# Fitting a nanobody to a periplasmic protein of Campylobacter concisus

This site asks a binder to cover tyrosine, valine and methionine side chains that lie among lysines and acidic residues. Burying nonpolar surface generally helps, but burying a charge without a partner is costly. The target is a periplasmic protein from Campylobacter concisus, possibly a single domain of it, and the binder is a nanobody.

Target sequence: MNKIRFLVMLLFIVCSTYAKDINLTGFYKNEPCNISIEITKNTNKAKYFYKIVDNNQTKSQGYISSIKSNGEGEFYIKFKKIDGMYENGSIVIQNYGNSMNEYNHFEDCDSKYLKFDK

Starting nanobody: QVQLVETGGGSVQAGDSLTLSCAASERPFLLVEVGWYRQVPGKEREPVAALIIINGKTNYADSVEGRFTISRDNAKNTMYLRMSSLKPEDTAVYYCAAILLIGSNPPKYYWGQGTQVTVSS

This is the structural model for those sequences.
């Protein structure tokens, strides 16, 4: 007999002192689709610059226009028209939508969500 | 392995409200989407609502938009579907789903076992 267990999560209030600075700089790669994101920081402008390359062709580049904390270590990032999320050293992009909201960013890539690692 | 458990189903009258809960056994690693699906016997499982983690936006099926609200409580590893103005055609087994990325592999879906919602006219 398989029982489904309810896990009663202990709610503990932690006053997180880390409104910490994240460092987005680096080279992030999705190997299966051969897509990369390079992020550098322009010290003169105190802004991040990104470059997304799709199979050796620049797909998008520019200054990151928005970085917003989602709480709990998740950060929304906008690469112009492409939404991403930074979490735990990785960047994730939704490549295409669903039947309730259709779109497609990297048409030669079959994965719905793309994880980019350093 | 993440396990999802739905609760809150039951029998109600048309026009009533009902809130479904979906509790996760642990915080999933790279969680990218959560959602609710429903299935009527003899039909395919269909999407009802989705919360896109990477941008915080929600999507709804046309048949439920304006009546259903998906939400998530990260601290409790629980997501919800608040259903109002219920109709007999909302009668179905409701499943919660979570989509995780594990490495570079295609996204993996995790499903609950389902909870029955029955709406009488």
């Amino acid at each position: 007999m398989n029982k489904i267990r309810f896990l009663v999560m202990l709610l503990f209030i932690v006053c997180s002192t880390y409104a910490k600075d994240i460092n987005l700089t680096g080279f992030y790669k999705n190997e299966p689709c051969n897509i990369s994101i390079e992020i550098t920081k322009n010290t003169n402008k105190a802004k991040y610059f990104y470059k997304i390359v799709d199979n050796n062709q620049t797909k998008s580049q520019g200054y990151i226009s928005s970085i917003k904390s989602n709480g709990e270590g998740e950060f929304y990032i906008k690469f112009k028209k492409i939404d991403g999320m930074y979490e735990n050293g990785s960047i994730v992009i939704q490549n295409y939508g669903n039947s309730m909201n259709e779109y497609n960013h990297f048409e030669d890539c079959d994965s719905k969500y793309l994880k980019f690692d350093k | 392995q993440v396990q999802l458990v739905e609760t809150g189903g039951g029998s109600v009258q048309a026009g009533d409200s009902l809130t479904l809960s979906c509790a996760a056994s642990e915080r999933p690693f790279l969680l990218v989407e959560v959602g609710w699906y429903r299935q009527v016997p003899g039909k395919e499982r269909e999407p009802v609502a989705a919360l896109i983690i990477i941008n915080g936006k929600t999507n709804y099926a046309d048949s439920v938009e304006g009546r259903f609200t998906i939400s998530r409580d990260n601290a409790k590893n629980t997501m919800y579907l608040r259903m109002s103005s219920l109709k007999p055609e909302d009668t179905a087994v409701y499943y919660c789903a979570a989509i995780l990325l594990i490495g570079s592999n295609p996204p993996k879906y995790y499903w609950g076992q389902g909870t029955q919602v029955t709406v009488s006219s």

All structures and outcomes here are a structural model's predictions, plausible but untested by experiment. Numbering is sequential along each chain, with no antibody scheme. Each variant mutates the nanobody and is compared with the running best, initially the starting design.

## CDR1 and CDR3

What happens with E to R at position 33, where the CDR1 glutamate forms a salt bridge with target K112 and lies against target Y113, hydrogen bonding to it? The predicted loss is large, and the model cannot place the binder reliably. Reversing the charge probably turns attraction to K112 into repulsion.

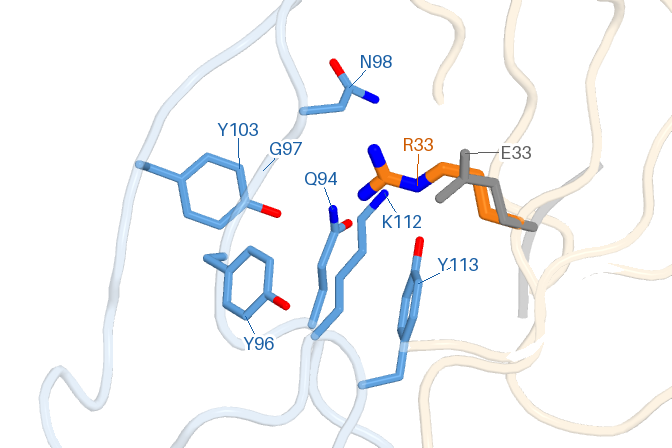
E to R at position 33, overlaid on the earlier pose near target K112 and Y113, with the old side chain gray, the new one orange and target residues blue. Each close-up shows one of several predicted models, with close polar atoms joined by dashes; only those that persist from model to model count as bonds in the text.

How does L to I at position 31 fare together with S to R at position 104? In CDR1, L31 grazes target M85, while S104 in CDR3 rests on target P32. The pair is predicted to be advantageous and becomes the running best. I31 makes no lasting contact, and R104 brushes target K115 and D117. Attraction to D117 may help, but neither mutation is tested alone.

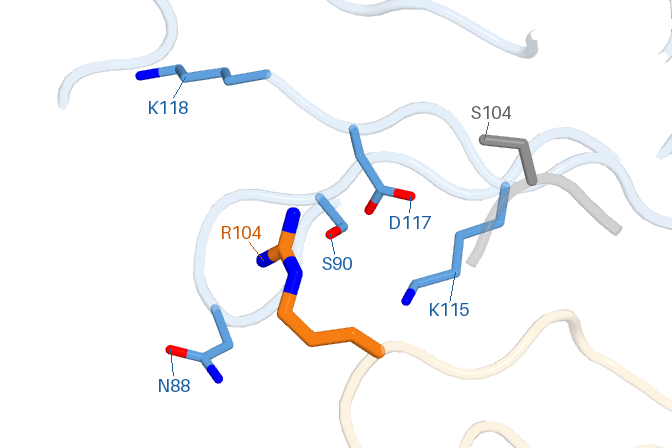
S to R at position 104 near target K115 and D117, with the old binder overlaid on the new pose.

## CDR2 and the first half of CDR3

What follows from I to V at position 52 with G to Y at position 103? I52 in CDR2 skims target Q94, N98 and Y113, and the backbone of the binder's G103 hydrogen bonds to target K115. The variant is predicted to be severely damaging, with no dependable pose. Tyrosine may disturb the loop, or valine may weaken local packing; the two cannot be separated.

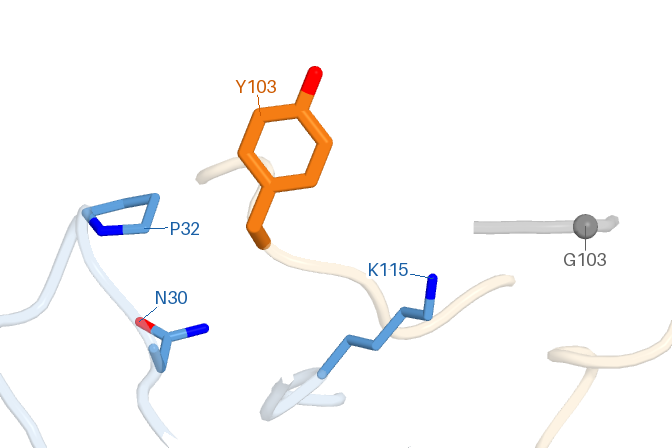
G to Y at position 103, overlaid on the earlier pose near target N30, P32 and K115.

What about I to V at position 53 with L to F at position 101? The backbone of I53 hydrogen bonds to target Y76, and L101 in CDR3 leans on target K115. Together they are predicted to destabilize the complex greatly, leaving the pose uncertain. Valine retains the backbone groups, so crowding by phenylalanine is the likelier cause, though unproven.

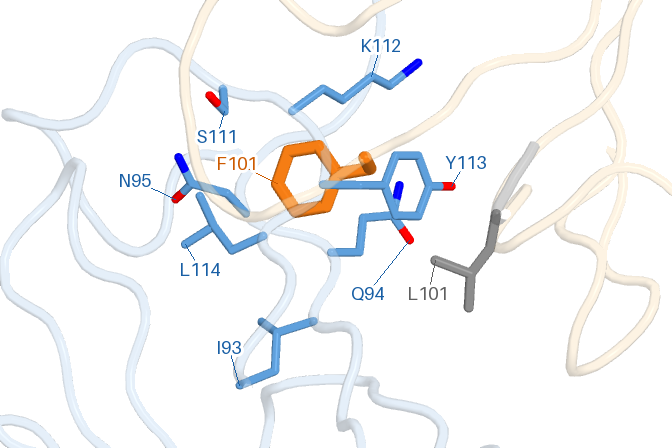
L to F at position 101, overlaid on the earlier pose near target K112, Y113 and L114.

What comes of I to R at position 54 plus R to K at position 104? I54 nestles among target D83, G84, M85, Q94 and Y113, whereas R104 only brushes target K115 and D117. The result is a large predicted loss, and no binding mode is convincing. Burying a charge at 54 is a plausible cause, but the lysine may contribute.

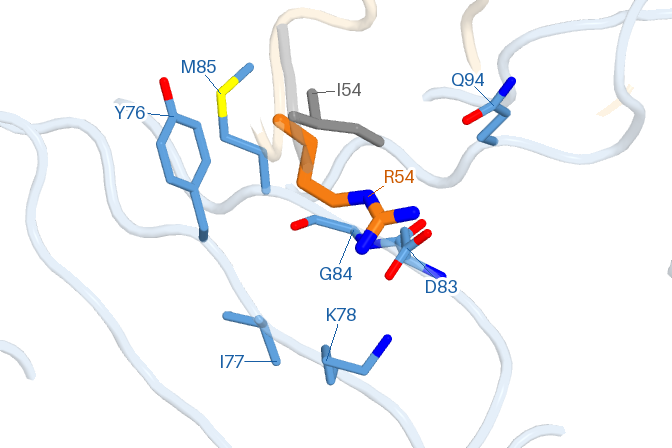
I to R at position 54, overlaid on the earlier pose near target D83, M85 and Q94.

N55 lies against target D83 and hydrogen bonds to it, so what does N to T at position 55 do? It is predicted to be damaging. Threonine still touches D83 but loses the hydrogen bond, perhaps because its hydroxyl has less reach than the amide.

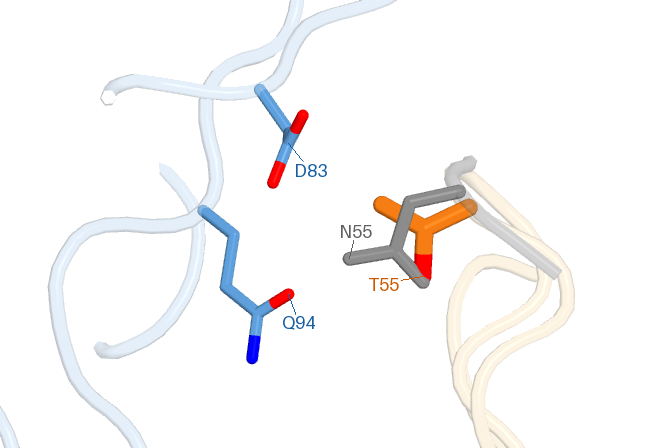
N to T at position 55, with target D83 and Q94.

How does the complex respond to L to A at position 101, the leucine resting on target K115? The mutation is predicted to destabilize it severely. Alanine touches target V92 instead. Binder L30 leaves target M85 for E87 and K115, and binder V32 reaches target V92. Hydrogen bonds from binder G103 to target K115 and from binder Y109 to target K112 disappear. Leucine's bulk seems to hold the loops in register.

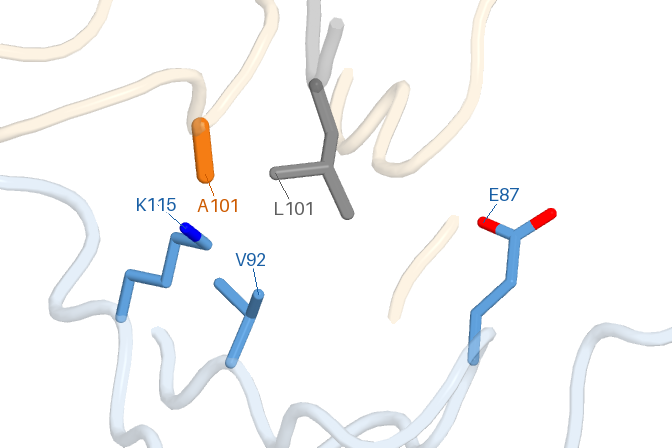
L to A at position 101, with target E87, V92 and K115.

What is the effect of I to L at position 54, amid target D83, G84, M85, Q94 and Y113? It is predicted to be tolerated, without clear gain, so I54 stays. Leucine keeps those neighbors and adds target V92 and I93, while binder I99 meets target K112. The patch apparently accepts either shape of nonpolar side chain.

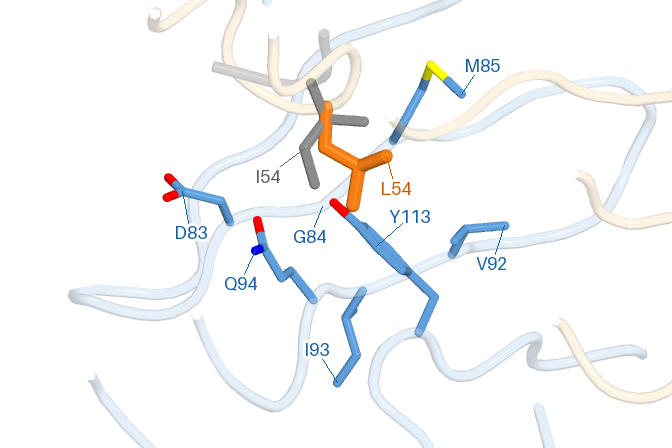
I to L at position 54, with target M85, V92, I93, Q94 and Y113.

## The middle of CDR3

P107 sits against target Y113 and K115; how does P to I at position 107 fare? It brings a predicted gain and joins the running best. Isoleucine contacts target K112 and binder I54 reaches target V92, although the hydrogen bond from binder G103 to target K115 goes. Removing proline's constraint may let the loop settle differently.

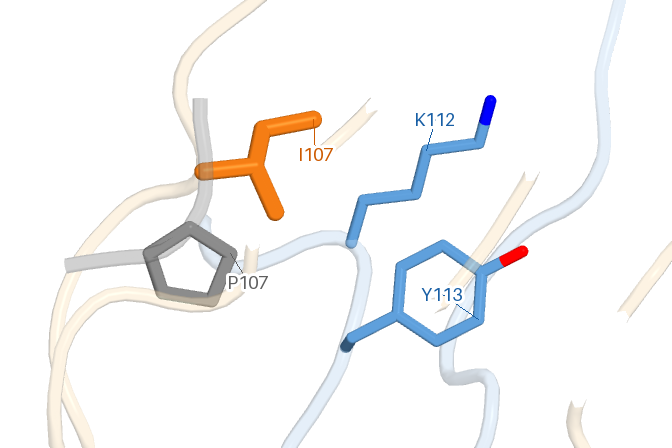
P to I at position 107 near target K112 and Y113, with the old binder overlaid on the new pose.

What happens with P to L at position 106, where proline has no persistent contact with the target? This is predicted to stabilize the complex and is carried forward. Leucine makes no lasting contact either, so the contacts do not explain the gain.

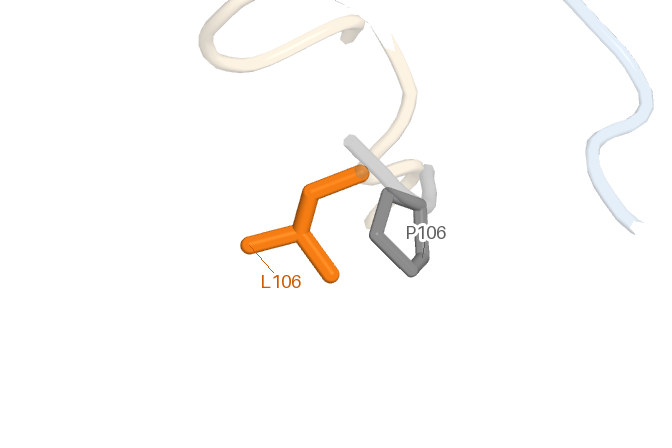
P to L at position 106, with no target residue close enough to draw.

What does G to R at position 103 do, now that this glycine only grazes target K115? No appreciable change is predicted, and glycine stays. Arginine finds no regular partner, and binder R104 loses a backbone hydrogen bond to target N30. The new side chain probably faces solvent, so glycine seems dispensable in this version of the loop.

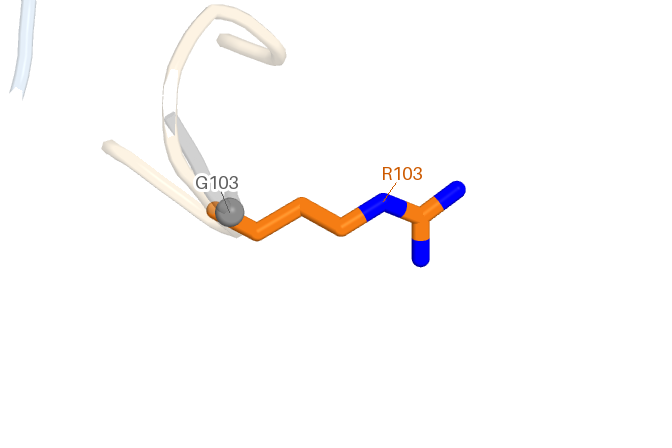
G to R at position 103, with no target residue close enough to draw.

## CDR2 and its surroundings

How do L to G at position 30 and G to D at position 56 fare together? L30 lightly touches target E87 and V92, and G56 skims target Y76. The combination is predicted to be advantageous and becomes the running best. G30 has no stable contact, while D56 lies against Y76. That added contact could help, as could a more flexible CDR1, but the credit cannot be assigned.

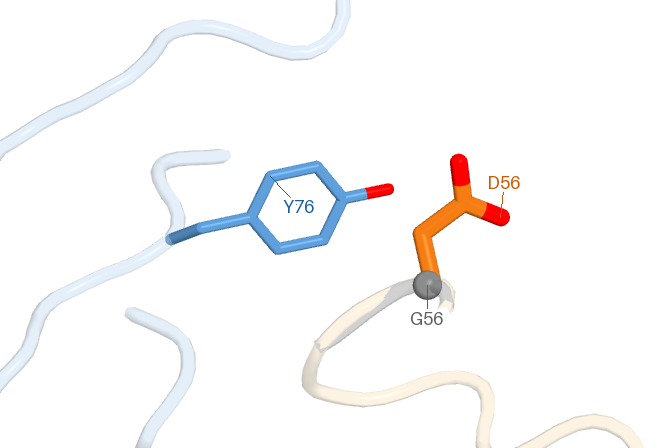
G to D at position 56, with target Y76.

N59 rests on the target loop residues M100 and N101, so what follows from N to R at position 59? A large loss is predicted. Arginine touches the same residues, leaving the contacts uninformative; its length or charge may suit this loop poorly.

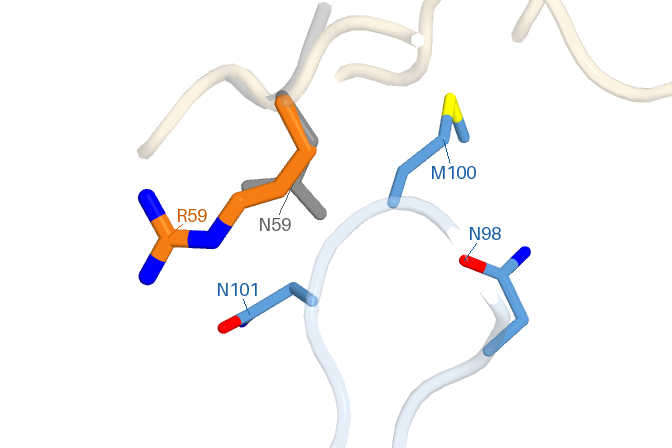
N to R at position 59, with target N98, M100 and N101.

What does I to V at position 53 do alone, with I53 now just grazing target Y76 and M85? It is predicted to be tolerated but no better, and is not kept. Valine makes the same light contacts, and binder N105 gains a hydrogen bond to target S111. This points toward F101 as the cause of the earlier paired loss, although the background has since changed.

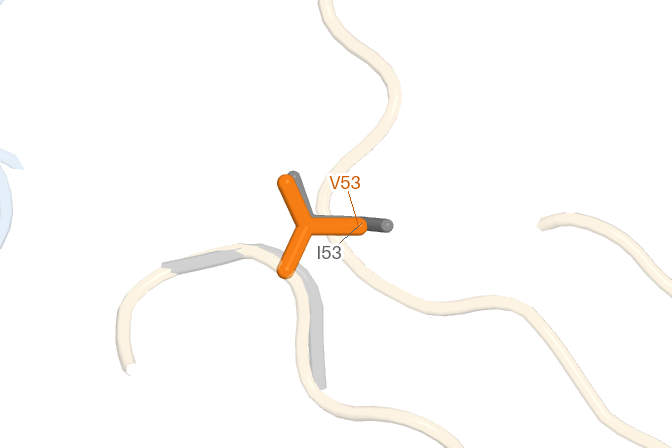
I to V at position 53, with no target residue close enough to draw.

What comes of N to R at position 55, replacing the amide that hydrogen bonds to target D83? The mutation is predicted to destabilize the complex. Arginine forms a salt bridge with D83 and hydrogen bonds to target Q94 and Y103. However, binder K57 loses its own salt bridge to D83, I54 shifts from target D83 toward I93, and I52 from target Q94 toward Y113. Arginine seems to gain contacts at its neighbors' expense.

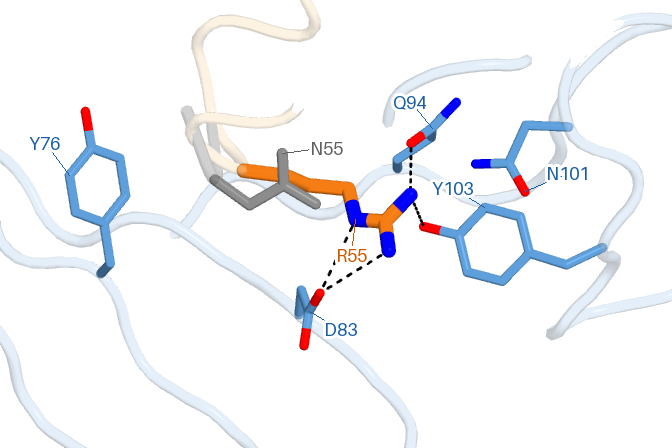
N to R at position 55, with target D83, Q94 and Y103.

## Around target Y113 and K115

What happens with V to T at position 32 and L to I at position 101? Binder V32 lies against target Y113, and L101 against both Y113 and K115. The pair is predicted to be highly damaging, and the model finds no trustworthy pose. Either threonine's hydroxyl or isoleucine's different branching could spoil the nonpolar fit.

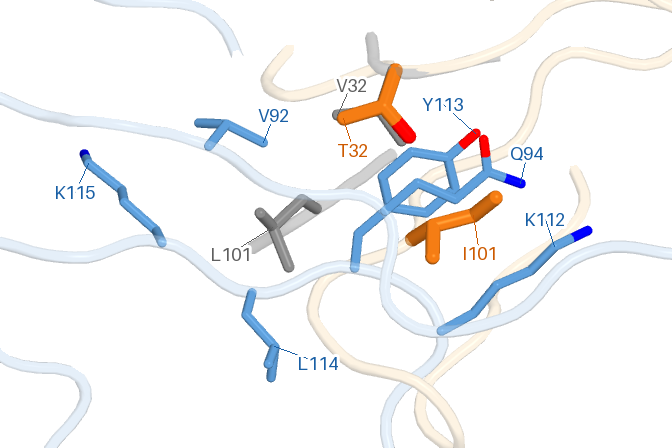
V to T at position 32 and L to I at position 101, overlaid on the earlier pose near target V92, Y113 and K115.

How does L to E at position 101 fare, given that leucine contacts target Y113 and K115? The predicted loss is large, with no reliable placement of the binder. Despite the nearby lysine, this spot probably needs nonpolar bulk against the tyrosine ring and the lysine's hydrocarbon stem, where a carboxylate is costly to bury.

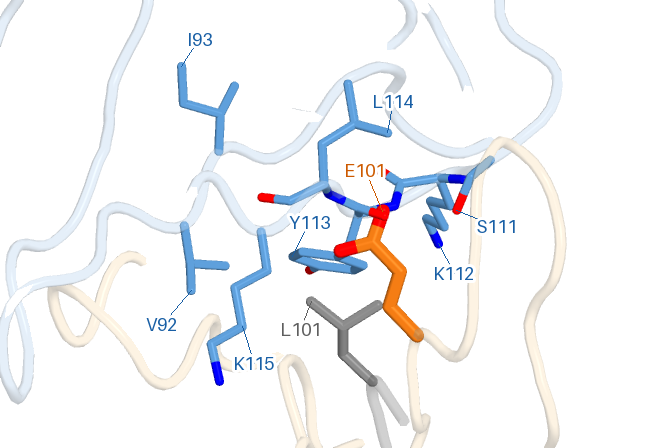
L to E at position 101, overlaid on the earlier pose near target V92, Y113 and K115.

## The interface as a whole

The overall best design carries G30, I31, D56, R104, L106 and I107. It shows a large predicted gain over the start, and its interface is modelled with confidence.

Final nanobody: QVQLVETGGGSVQAGDSLTLSCAASERPFGIVEVGWYRQVPGKEREPVAALIIINDKTNYADSVEGRFTISRDNAKNTMYLRMSSLKPEDTAVYYCAAILLIGRNLIKYYWGQGTQVTVSS

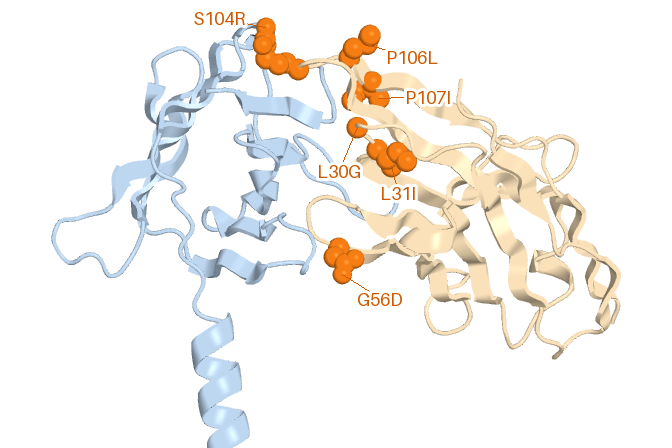
The final complex, with the target pale blue, the binder pale orange and side chains that differ from the start as orange spheres.

The predictions favor nonpolar cover for target Y113, supplied by binder V32, I54, L101 and I107. Position 54 takes isoleucine or leucine, while every variant that replaces L101 brings a large predicted loss.

Around this core, they favor glutamate at binder position 33 for target K112 and Y113, asparagine at 55 beside K57 for target D83, and asparagine at 59 for target M100 and N101. In the final model, binder D56 meets target Y76 and R104 forms a salt bridge with target D117, though both arrive in paired mutations. Leucine at 106 and isoleucine at 107 are favored over proline.

The changes to avoid are arginine at 33, 55 or 59, threonine at 55, alanine or glutamate at 101, and probably a charge at 54. Extra contacts alone do not ensure a predicted gain, especially when they displace existing ones.